Nanobody recognition of a carboxypeptidase regulatory-like domain protein from Hydrogenophaga

A protein surface rich in charged side chains poses a difficult chemical problem. Its charges are already well solvated, and a binder must repay the cost of each one it takes out of water. The site considered here, on a carboxypeptidase regulatory-like domain-containing protein from Hydrogenophaga, is such a surface: its strands and loops carry many acidic groups, mixed with a few basic ones and some nonpolar side chains. The binder is a nanobody (VHH).

Target sequence: MPPFLSRPAARWAPVLLTGALAWPGLSSAHSLLLVCQPAADNMVQCKGEFSDGSDAAGMAVSVKAYDERVLAKGTLGGDSTWRFHPPEGEYFVRLEDGGEHSVEVDHTDVKP

Starting nanobody: QWQLVESGGGLVQAGGSLRLSCTASGFTLTINRMGWYRQTAGNEREWVAFIYSGGTTYYADSVKGRFTISRDNAKNTVYLQMNSLKPEDTAVYYCAAYVRYGEIKVRYWGQGTPVTVSS

Predicted structure:
């Protein structure tokens, strides 16, 4: 019996989403979105969602330095939000689905 | 309509050198940074190096001192010069670009270029 071991090939990059720019195939536009804003107690709160309005609860979120060091990590809560104490210096927040999708917000884009 | 096209992969002996190229075309939005990841079978992609639009470069610890990332803005091309290659550098190398859409950045991948370092 030949074994059918294939590598995980979930390489379907967001590139597939570019084909939906103009026409009825816009359903492929369930793009990941992320907004981060200042919050109480000198924290930052980020909220994730998909462009079709579905929630992103439980998705992986991290704060990274520009050299990719992980400064904080967690998952979006039931309300699709996550809070962290901002590090000093440069950073960005990354939200990703464990596949090909990734969206980031730079510290300079954290706005009320 | 956008493309990231890698080239320069192949077979090389340990201790040798290889230069990878990645040309970006069709992006109408600002590219925040470009760089390289690599992947071995059964593992997640591992970050290798970035060059930011301002020219600042960053490297994974495993390649510091051996790999150099650079950019030719006239050709919209990023290079990864890989020196002192080791068998553990064997992987498929993927170009990545982070493109700015307003207040977010979205990551795009190339198709990958395989590199094999023989002992």
């Amino acid at each position: 019996m030949p074994p059918f071991l294939s590598r995980p090939a979930a390489r379907w990059a967001p590139v597939l989403l570019t084909g939906a720019l103009a026409w009825p195939g816009l359903s492929s536009a369930h793009s990941l979105l992320l907004v981060c804003q200042p919050a109480a107690d000198n924290m930052v709160q980020c909220k994730g969602e998909f462009s079709d309005g579905s929630d992103a609860a439980g998705m992986a979120v991290s704060v990274k330095a520009y050299d990719e060091r992980v400064l904080a990590k967690g998952t979006l809560g039931g309300d699709s939000t996550w809070r962290f104490h901002p590090p000093e210096g440069e950073y960005f927040v990354r939200l990703e689905d464990g596949g090909e999708h990734s969206v980031e917000v730079d510290h300079t884009d954290v706005k009320p | 309509q956008w493309q990231l096209v890698e080239s320069g992969g192949g077979l090389v002996q340990a201790g040798g050198s290889l230069r990878l190229s990645c040309t970006a075309s069709g992006f109408t939005l600002t590219i925040n940074r470009m760089g390289w990841y690599r992947q071995t079978a059964g593992n997640e992609r591992e970050w290798v190096a970035f060059i930011y639009s301002g020219g600042t470069t960053y490297y994974a610890d495993s390649v510091k001192g051996r790999f150099t990332i650079s950019r030719d803005n006239a050709k919209n091309t990023v290079y990864l010069q890989m020196n002192s290659l080791k068998p553990e550098d064997t992987a498929v190398y993927y170009c990545a670009a982070y493109v700015r859409y307003g207040e977010i950045k979205v990551r795009y991948w190339g198709q990958g270029t395989p590199v094999t370092v023989s002992s």

Residues are numbered sequentially along each chain, without an antibody numbering scheme. All structures and outcomes described here are computed rather than measured, and real binding may differ.

In the starting model, the nanobody's CDR3 runs along the target strand that carries S102, V103 and E104, while R33 of CDR1 reaches the target's E68 and E104. Nanobody residues W47, F50, Y52 and Y58 gather around the target loop from Y66 to E68. Each mutant is made from the current lead and compared with it, beginning with the starting nanobody.

1. The R33N mutant is predicted to bind far more weakly than the current lead. The binder's R33 forms salt bridges with target E68 and E104, although it also lies near the positive charge of target R94. With asparagine, no reliable binding arrangement emerges. A short, neutral amide probably cannot replace a cation that reaches these carboxylates, and the mutation is not kept.

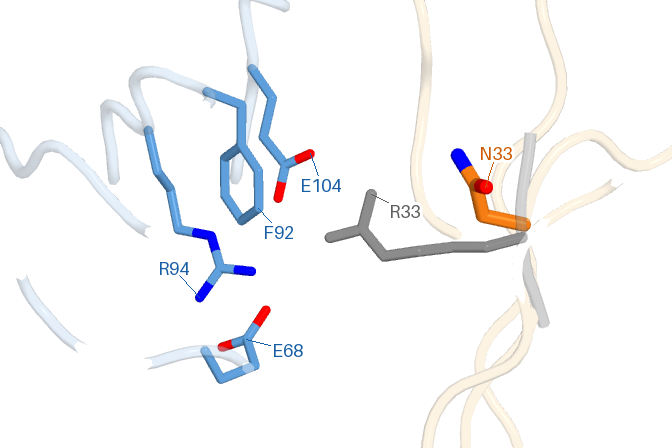
R33N laid onto the earlier design's pose, with the old side chain in gray, the new one in orange, and target E68, F92, R94 and E104 in blue. The close-ups each come from a single predicted structure, whose polar contacts are dashed; the text follows the consensus of the predictions, so the two can differ.

2. The K105I mutation seems to help, according to the prediction. In CDR3, K105 makes a main-chain hydrogen bond with target E104 and salt bridges with target E104 and D106. Isoleucine gives up both ion pairs but keeps the main-chain bond, and binder Y52 gains a hydrogen bond to the backbone of target Y66. The ion pairs may be worth little once desolvation is paid for, whereas a β-branched hydrocarbon suits an extended strand. This mutant becomes the current lead.

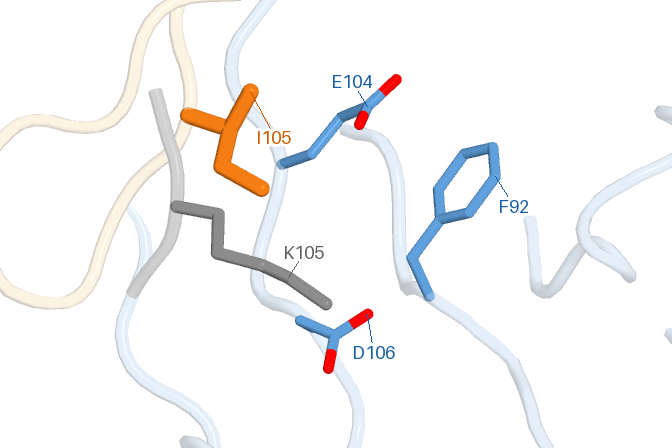
K105I, shown with target F92, E104 and D106.

3. With V106T, the nanobody is modelled as a looser binder than the current lead. V106 of CDR3 rests against target W23, whereas threonine meets target H101 in a shifted complex. The main-chain bond of binder I105 moves from target E104 to S102, binder R107 pairs with the backbone of target E100, and binder R100 loses its salt bridge to target D109. Exchanging a methyl group for a hydroxyl appears to let the strand pairing slip out of register. Valine stays.

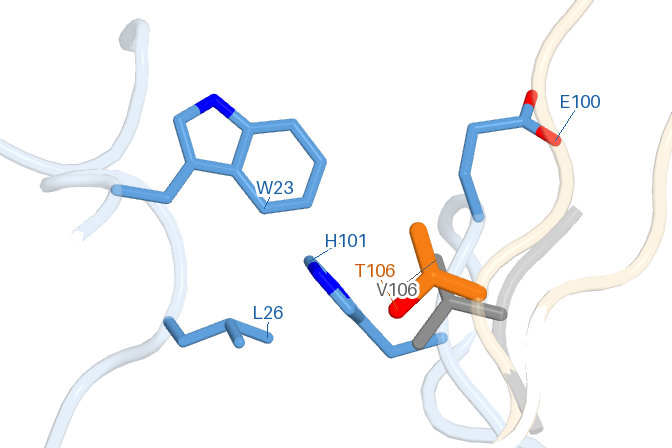
V106T with target W23, L26, E100 and H101, the old binder laid onto the new pose.

4. Against the current lead, Y98K is predicted to make a much poorer binder. Y98 of CDR3 lies against target E104 and hydrogen-bonds to target R94, and the lysine mutant cannot be placed on the target with any certainty. Lysine might in principle pair with the glutamate, but it removes a broad nonpolar surface and adds a cation where target R94 and binder R33 are already close together. Either effect could account for the loss, and tyrosine is retained.

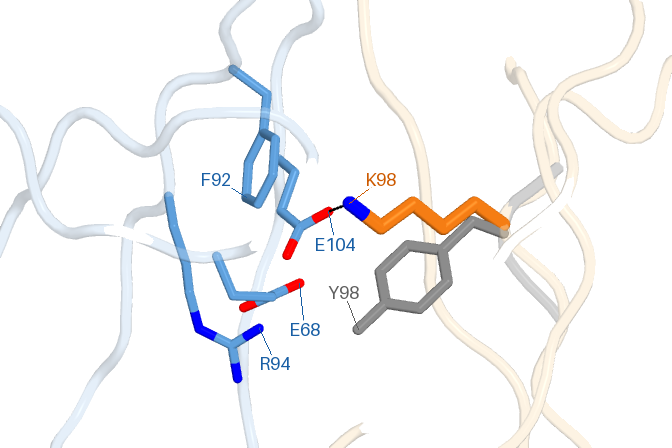
Y98K, shown with target E68, F92, R94 and E104.

5. R33K is expected to improve binding. The binder's arginine bridges target E68 and E104 and touches target F92. Lysine keeps only the bridge to E104 and remains near target R94. Elsewhere, binder R107 gains a hydrogen bond to the backbone of target G99 and no longer sits close to R94, while binder Y52 loses its hydrogen bond. Taken with R33N, this suggests that the position needs a cation able to reach target E104, and that the smaller ammonium group fits better than guanidinium. R33K joins K105I in the current lead.

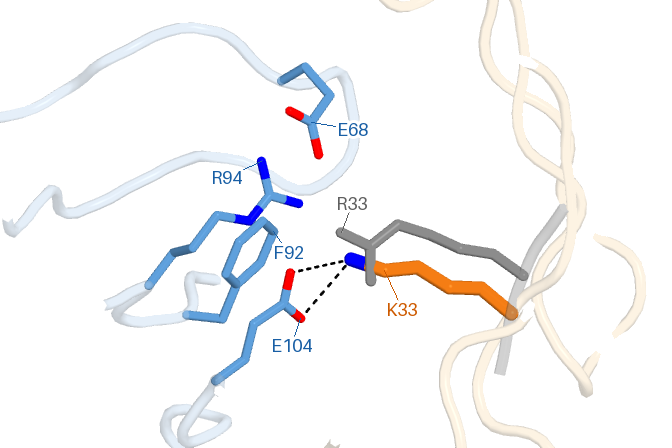
R33K, shown with target E68, F92, R94 and E104.

6. The Y101V mutant is expected to bind on par with the current lead. Neither side chain makes a lasting contact with the target from this CDR3 position, and the only loss is the contact between binder E103 and target D109. The aromatic ring seems to contribute little to recognition. With no advantage to offer, the mutation is not carried forward.

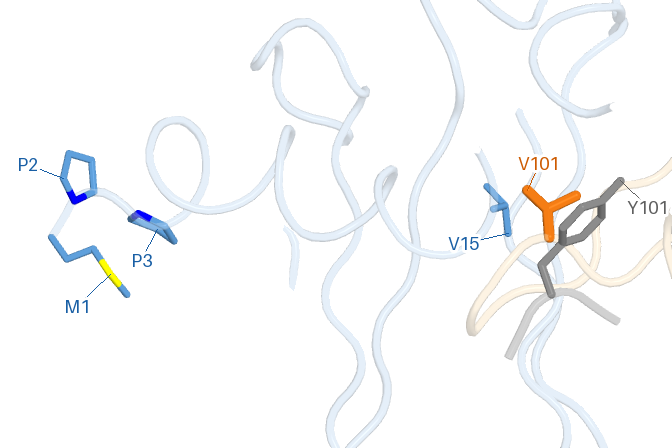
Y101V, shown with target M1, P2, P3 and V15.

7. Together, L29N and Y52L seem to hurt predicted binding badly. L29 of CDR1 has no persistent partner on the target, while Y52 of CDR2 leans against target Y66. The double mutant yields no dependable model of the complex. Loss of the contact between the two aromatic rings is the likelier cause, but this mutant cannot separate the two effects. Both mutations are dropped.

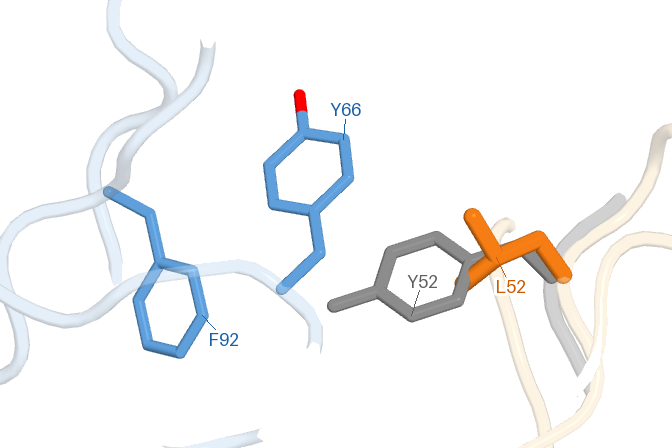
Y52L laid onto the earlier design's pose, with target Y66 and F92.

8. Y52I, made alone, gives a far looser binder than the current lead in the prediction. Isoleucine fails to maintain the tyrosine's contact with target Y66. Binder R107 also loses its hydrogen bond to target G99 and returns to the vicinity of target R94. Hydrophobicity alone appears insufficient at position 52, where the reach and flat face of a ring probably matter, a reading that also fits the preceding mutant. The current lead keeps Y52.

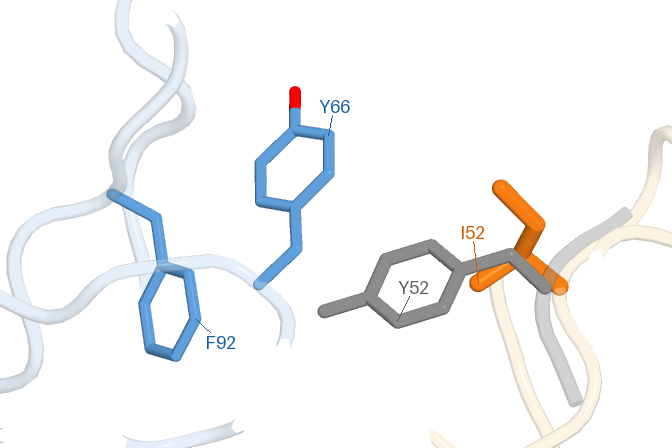
Y52I, shown with target Y66 and F92.

9. Against the current lead, I104W with R107N is predicted to leave a much poorer binder. In CDR3, I104 only grazes target residues L32 to L34 and V103 to V105. Binder R107 is more heavily engaged, forming a salt bridge with target E96, a hydrogen bond to the backbone of target G99 and a main-chain pairing with target S102. The mutant has no well-defined position on the target. Tryptophan may be too bulky, or asparagine may forfeit the arginine's side-chain interactions, and the two cannot be told apart here. Neither is kept.

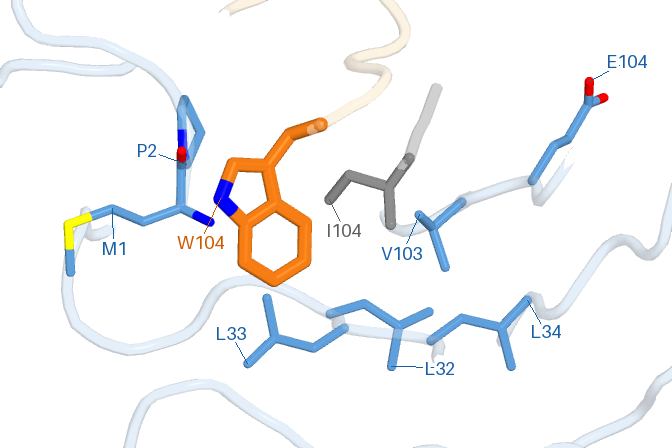
I104W laid onto the earlier design's pose, with target residues including L32, L33, L34, V103 and E104.

10. Y108I is expected to weaken binding. Neither tyrosine nor isoleucine holds a stable contact with the target at this CDR3 position, yet the nanobody shifts and its Y101 comes to rest on target W23. Direct contacts do not explain the loss, although the tyrosine may help support the shape of the loop. The current lead is unchanged.

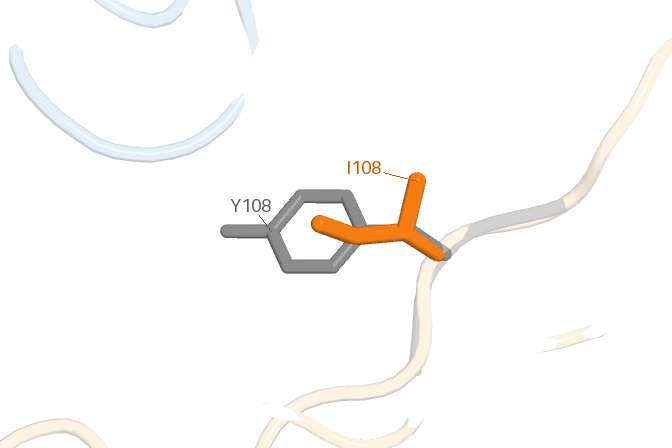
Y108I with the old binder laid onto the new pose, and no target residue near enough to be drawn.

11. The mutant carrying K33H and R100Y is predicted to bind far more weakly than the current lead. Binder K33 pairs with target E104, and R100 of CDR3 pairs with target D109. With a mostly neutral histidine and a tyrosine in their places, no convincing complex forms in the model. The result agrees with a need for positive charge at position 33, but the share due to R100Y is unknown. Both cations are retained.

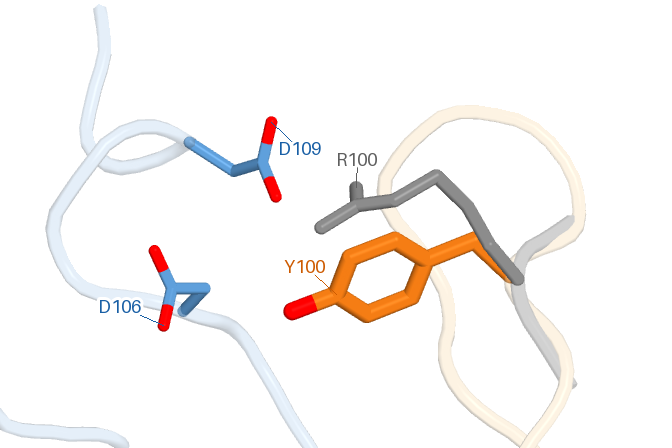
R100Y laid onto the earlier design's pose, with target D106 and D109.

12. The combination of L29G and E103R seems to help in the prediction. Binder position 29 has no regular contact with the target before or after. In CDR3, E103 lies against target D109, while arginine touches both D109 and target K111, despite sharing the lysine's charge. Replacing a carboxylate beside an aspartate may be favorable, or glycine may let CDR1 relax, so neither mutation can take the credit alone. Both are carried into the current lead.

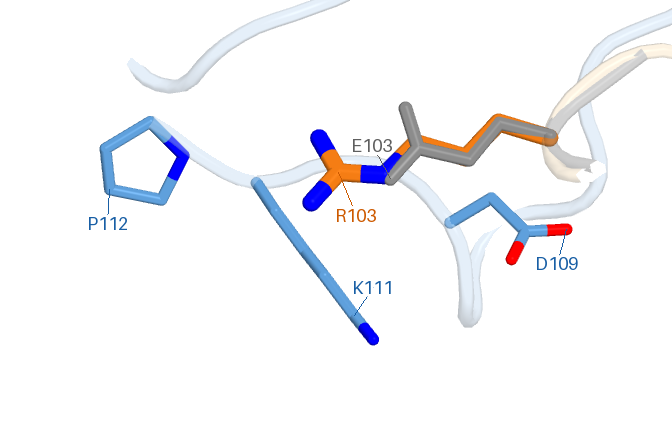
E103R, shown with target D109, K111 and P112.

13. With Y98L, the nanobody is modelled as about as tight a binder as the current lead. In this background, binder Y98 rests on target E104 without its earlier hydrogen bond to target R94, and leucine just brushes E104. Binder R107 loses its bond to target G99 and approaches R94, at no evident net cost. The contrast with Y98K suggests that position 98 tolerates a smaller nonpolar group much better than a positive charge. The mutation is not adopted.

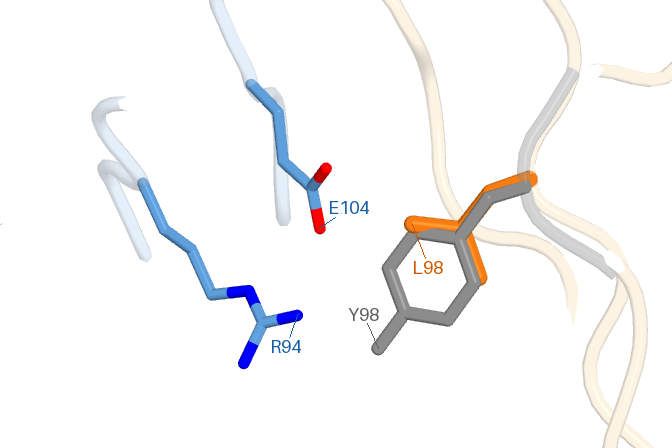
Y98L, shown with target R94 and E104.

14. Against the current lead, Y58R is predicted to give a much poorer binder. Y58 of CDR2 covers target Y66 and D67, whereas arginine touches only D67. Binder Y52, Y98 and R103 gain hydrogen bonds to the target, and binder R107 loses its bond to target G99. A cation might look well suited to this acidic loop, but it forms no salt bridge there. Aromatic contact with target Y66 seems to be worth more than the added polar interactions, and tyrosine stays.

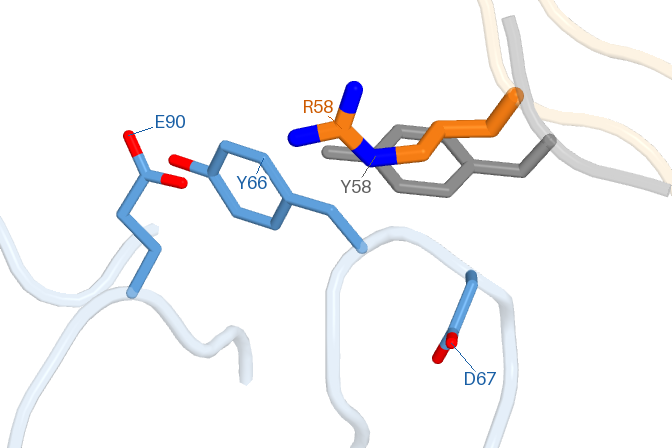
Y58R, shown with target Y66, D67 and E90.

15. I105T is expected to weaken binding. Threonine preserves the main-chain hydrogen bond with target E104 but loses the close packing that isoleucine now makes against that residue. The nanobody shifts, and its Y52 gains a hydrogen bond to the backbone of target Y66. Since both side chains are β-branched, branching alone is unlikely to explain the advantage of isoleucine. Nonpolar character better fits its ranking above both lysine and threonine, and it remains in the current lead.

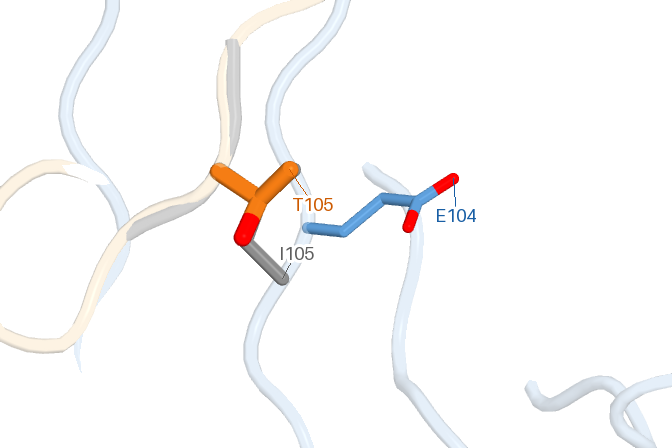
I105T with target E104, the old binder laid onto the new pose.

16. The V106Y mutation seems to make little difference to predicted binding. In the current lead, V106 makes only glancing contact with target S102 and V103. Tyrosine settles against V103 and hydrogen-bonds to the backbone of target L32, while binder I104 closes on target L33 and V103. The added contacts bring no net gain, perhaps because fitting the ring has its own cost. The position thus appears to accept a large aromatic group more readily than a small polar threonine. Valine is retained.

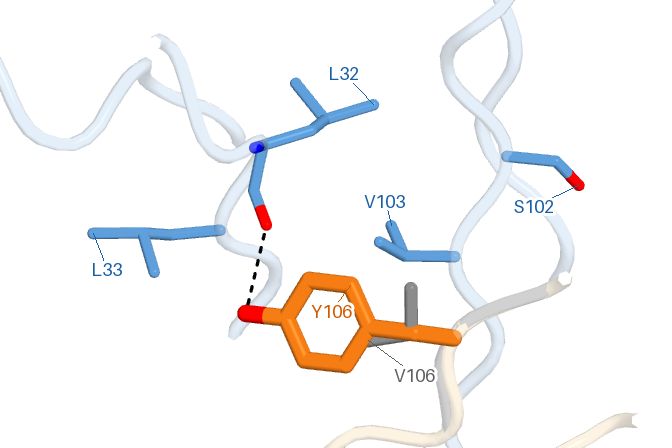
V106Y, shown with target L32, L33, S102 and V103.

17. Y98F gives a nanobody computed to bind about as tightly as the current lead. Phenylalanine lies against target E104 just as tyrosine does, so the hydroxyl appears dispensable in this background. Together with the leucine and lysine mutants, this points to a need for uncharged, largely nonpolar bulk at binder position 98. The mutation is not carried forward.

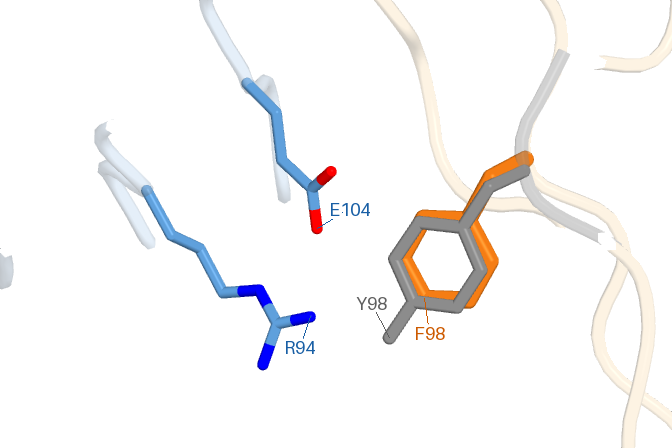
Y98F, shown with target R94 and E104.

The best design of the series is mutant 12, which carries L29G, R33K, E103R and K105I. It is predicted to bind far better than the starting nanobody, and its interface is modelled with confidence.

Final nanobody: QWQLVESGGGLVQAGGSLRLSCTASGFTGTINKMGWYRQTAGNEREWVAFIYSGGTTYYADSVKGRFTISRDNAKNTVYLQMNSLKPEDTAVYYCAAYVRYGRIIVRYWGQGTPVTVSS

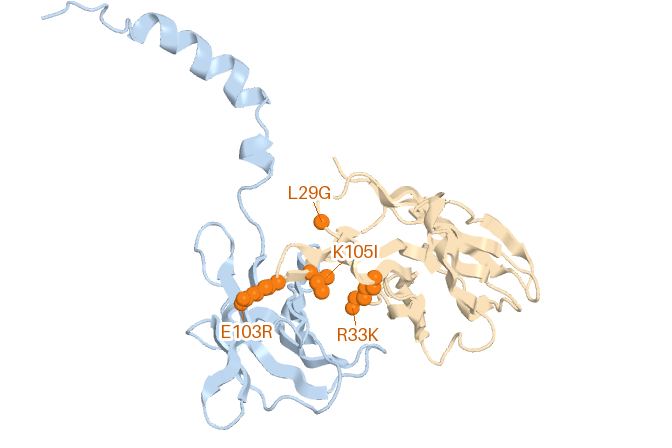
The whole final complex, with the target in pale blue, the binder in pale orange, and the side chains that differ from the start as orange spheres.

The predictions favor a binder that combines aromatic packing, a well-placed cation and strand pairing. Around the target loop from Y66 to E68, they favor tyrosines at binder positions 52 and 58, both against Y66, alongside W47 and F50, which are not varied here. Binder position 33 calls for a positive charge that reaches target E104, with lysine preferred to arginine. In CDR3, the main chains of residues 105 and 107 pair with target E104 and S102, and the preferred side chains nearby are isoleucine at 105, valine or tyrosine at 106, and tyrosine, phenylalanine or leucine at 98. Binder R100 and R103 meet target D109, and R107 meets target E96, although no mutant isolates the value of any of these arginines.

The predictions disfavor a neutral residue at binder position 33, loss of the ring at 52 or 58, lysine at 98, threonine at 105 or 106, and isoleucine in place of Y108, even though that tyrosine has no steady contact with the target. Acidic as this site is, added positive charge and extra hydrogen bonds do not reliably improve predicted binding, and they appear to be a poor exchange for aromatic or nonpolar contact.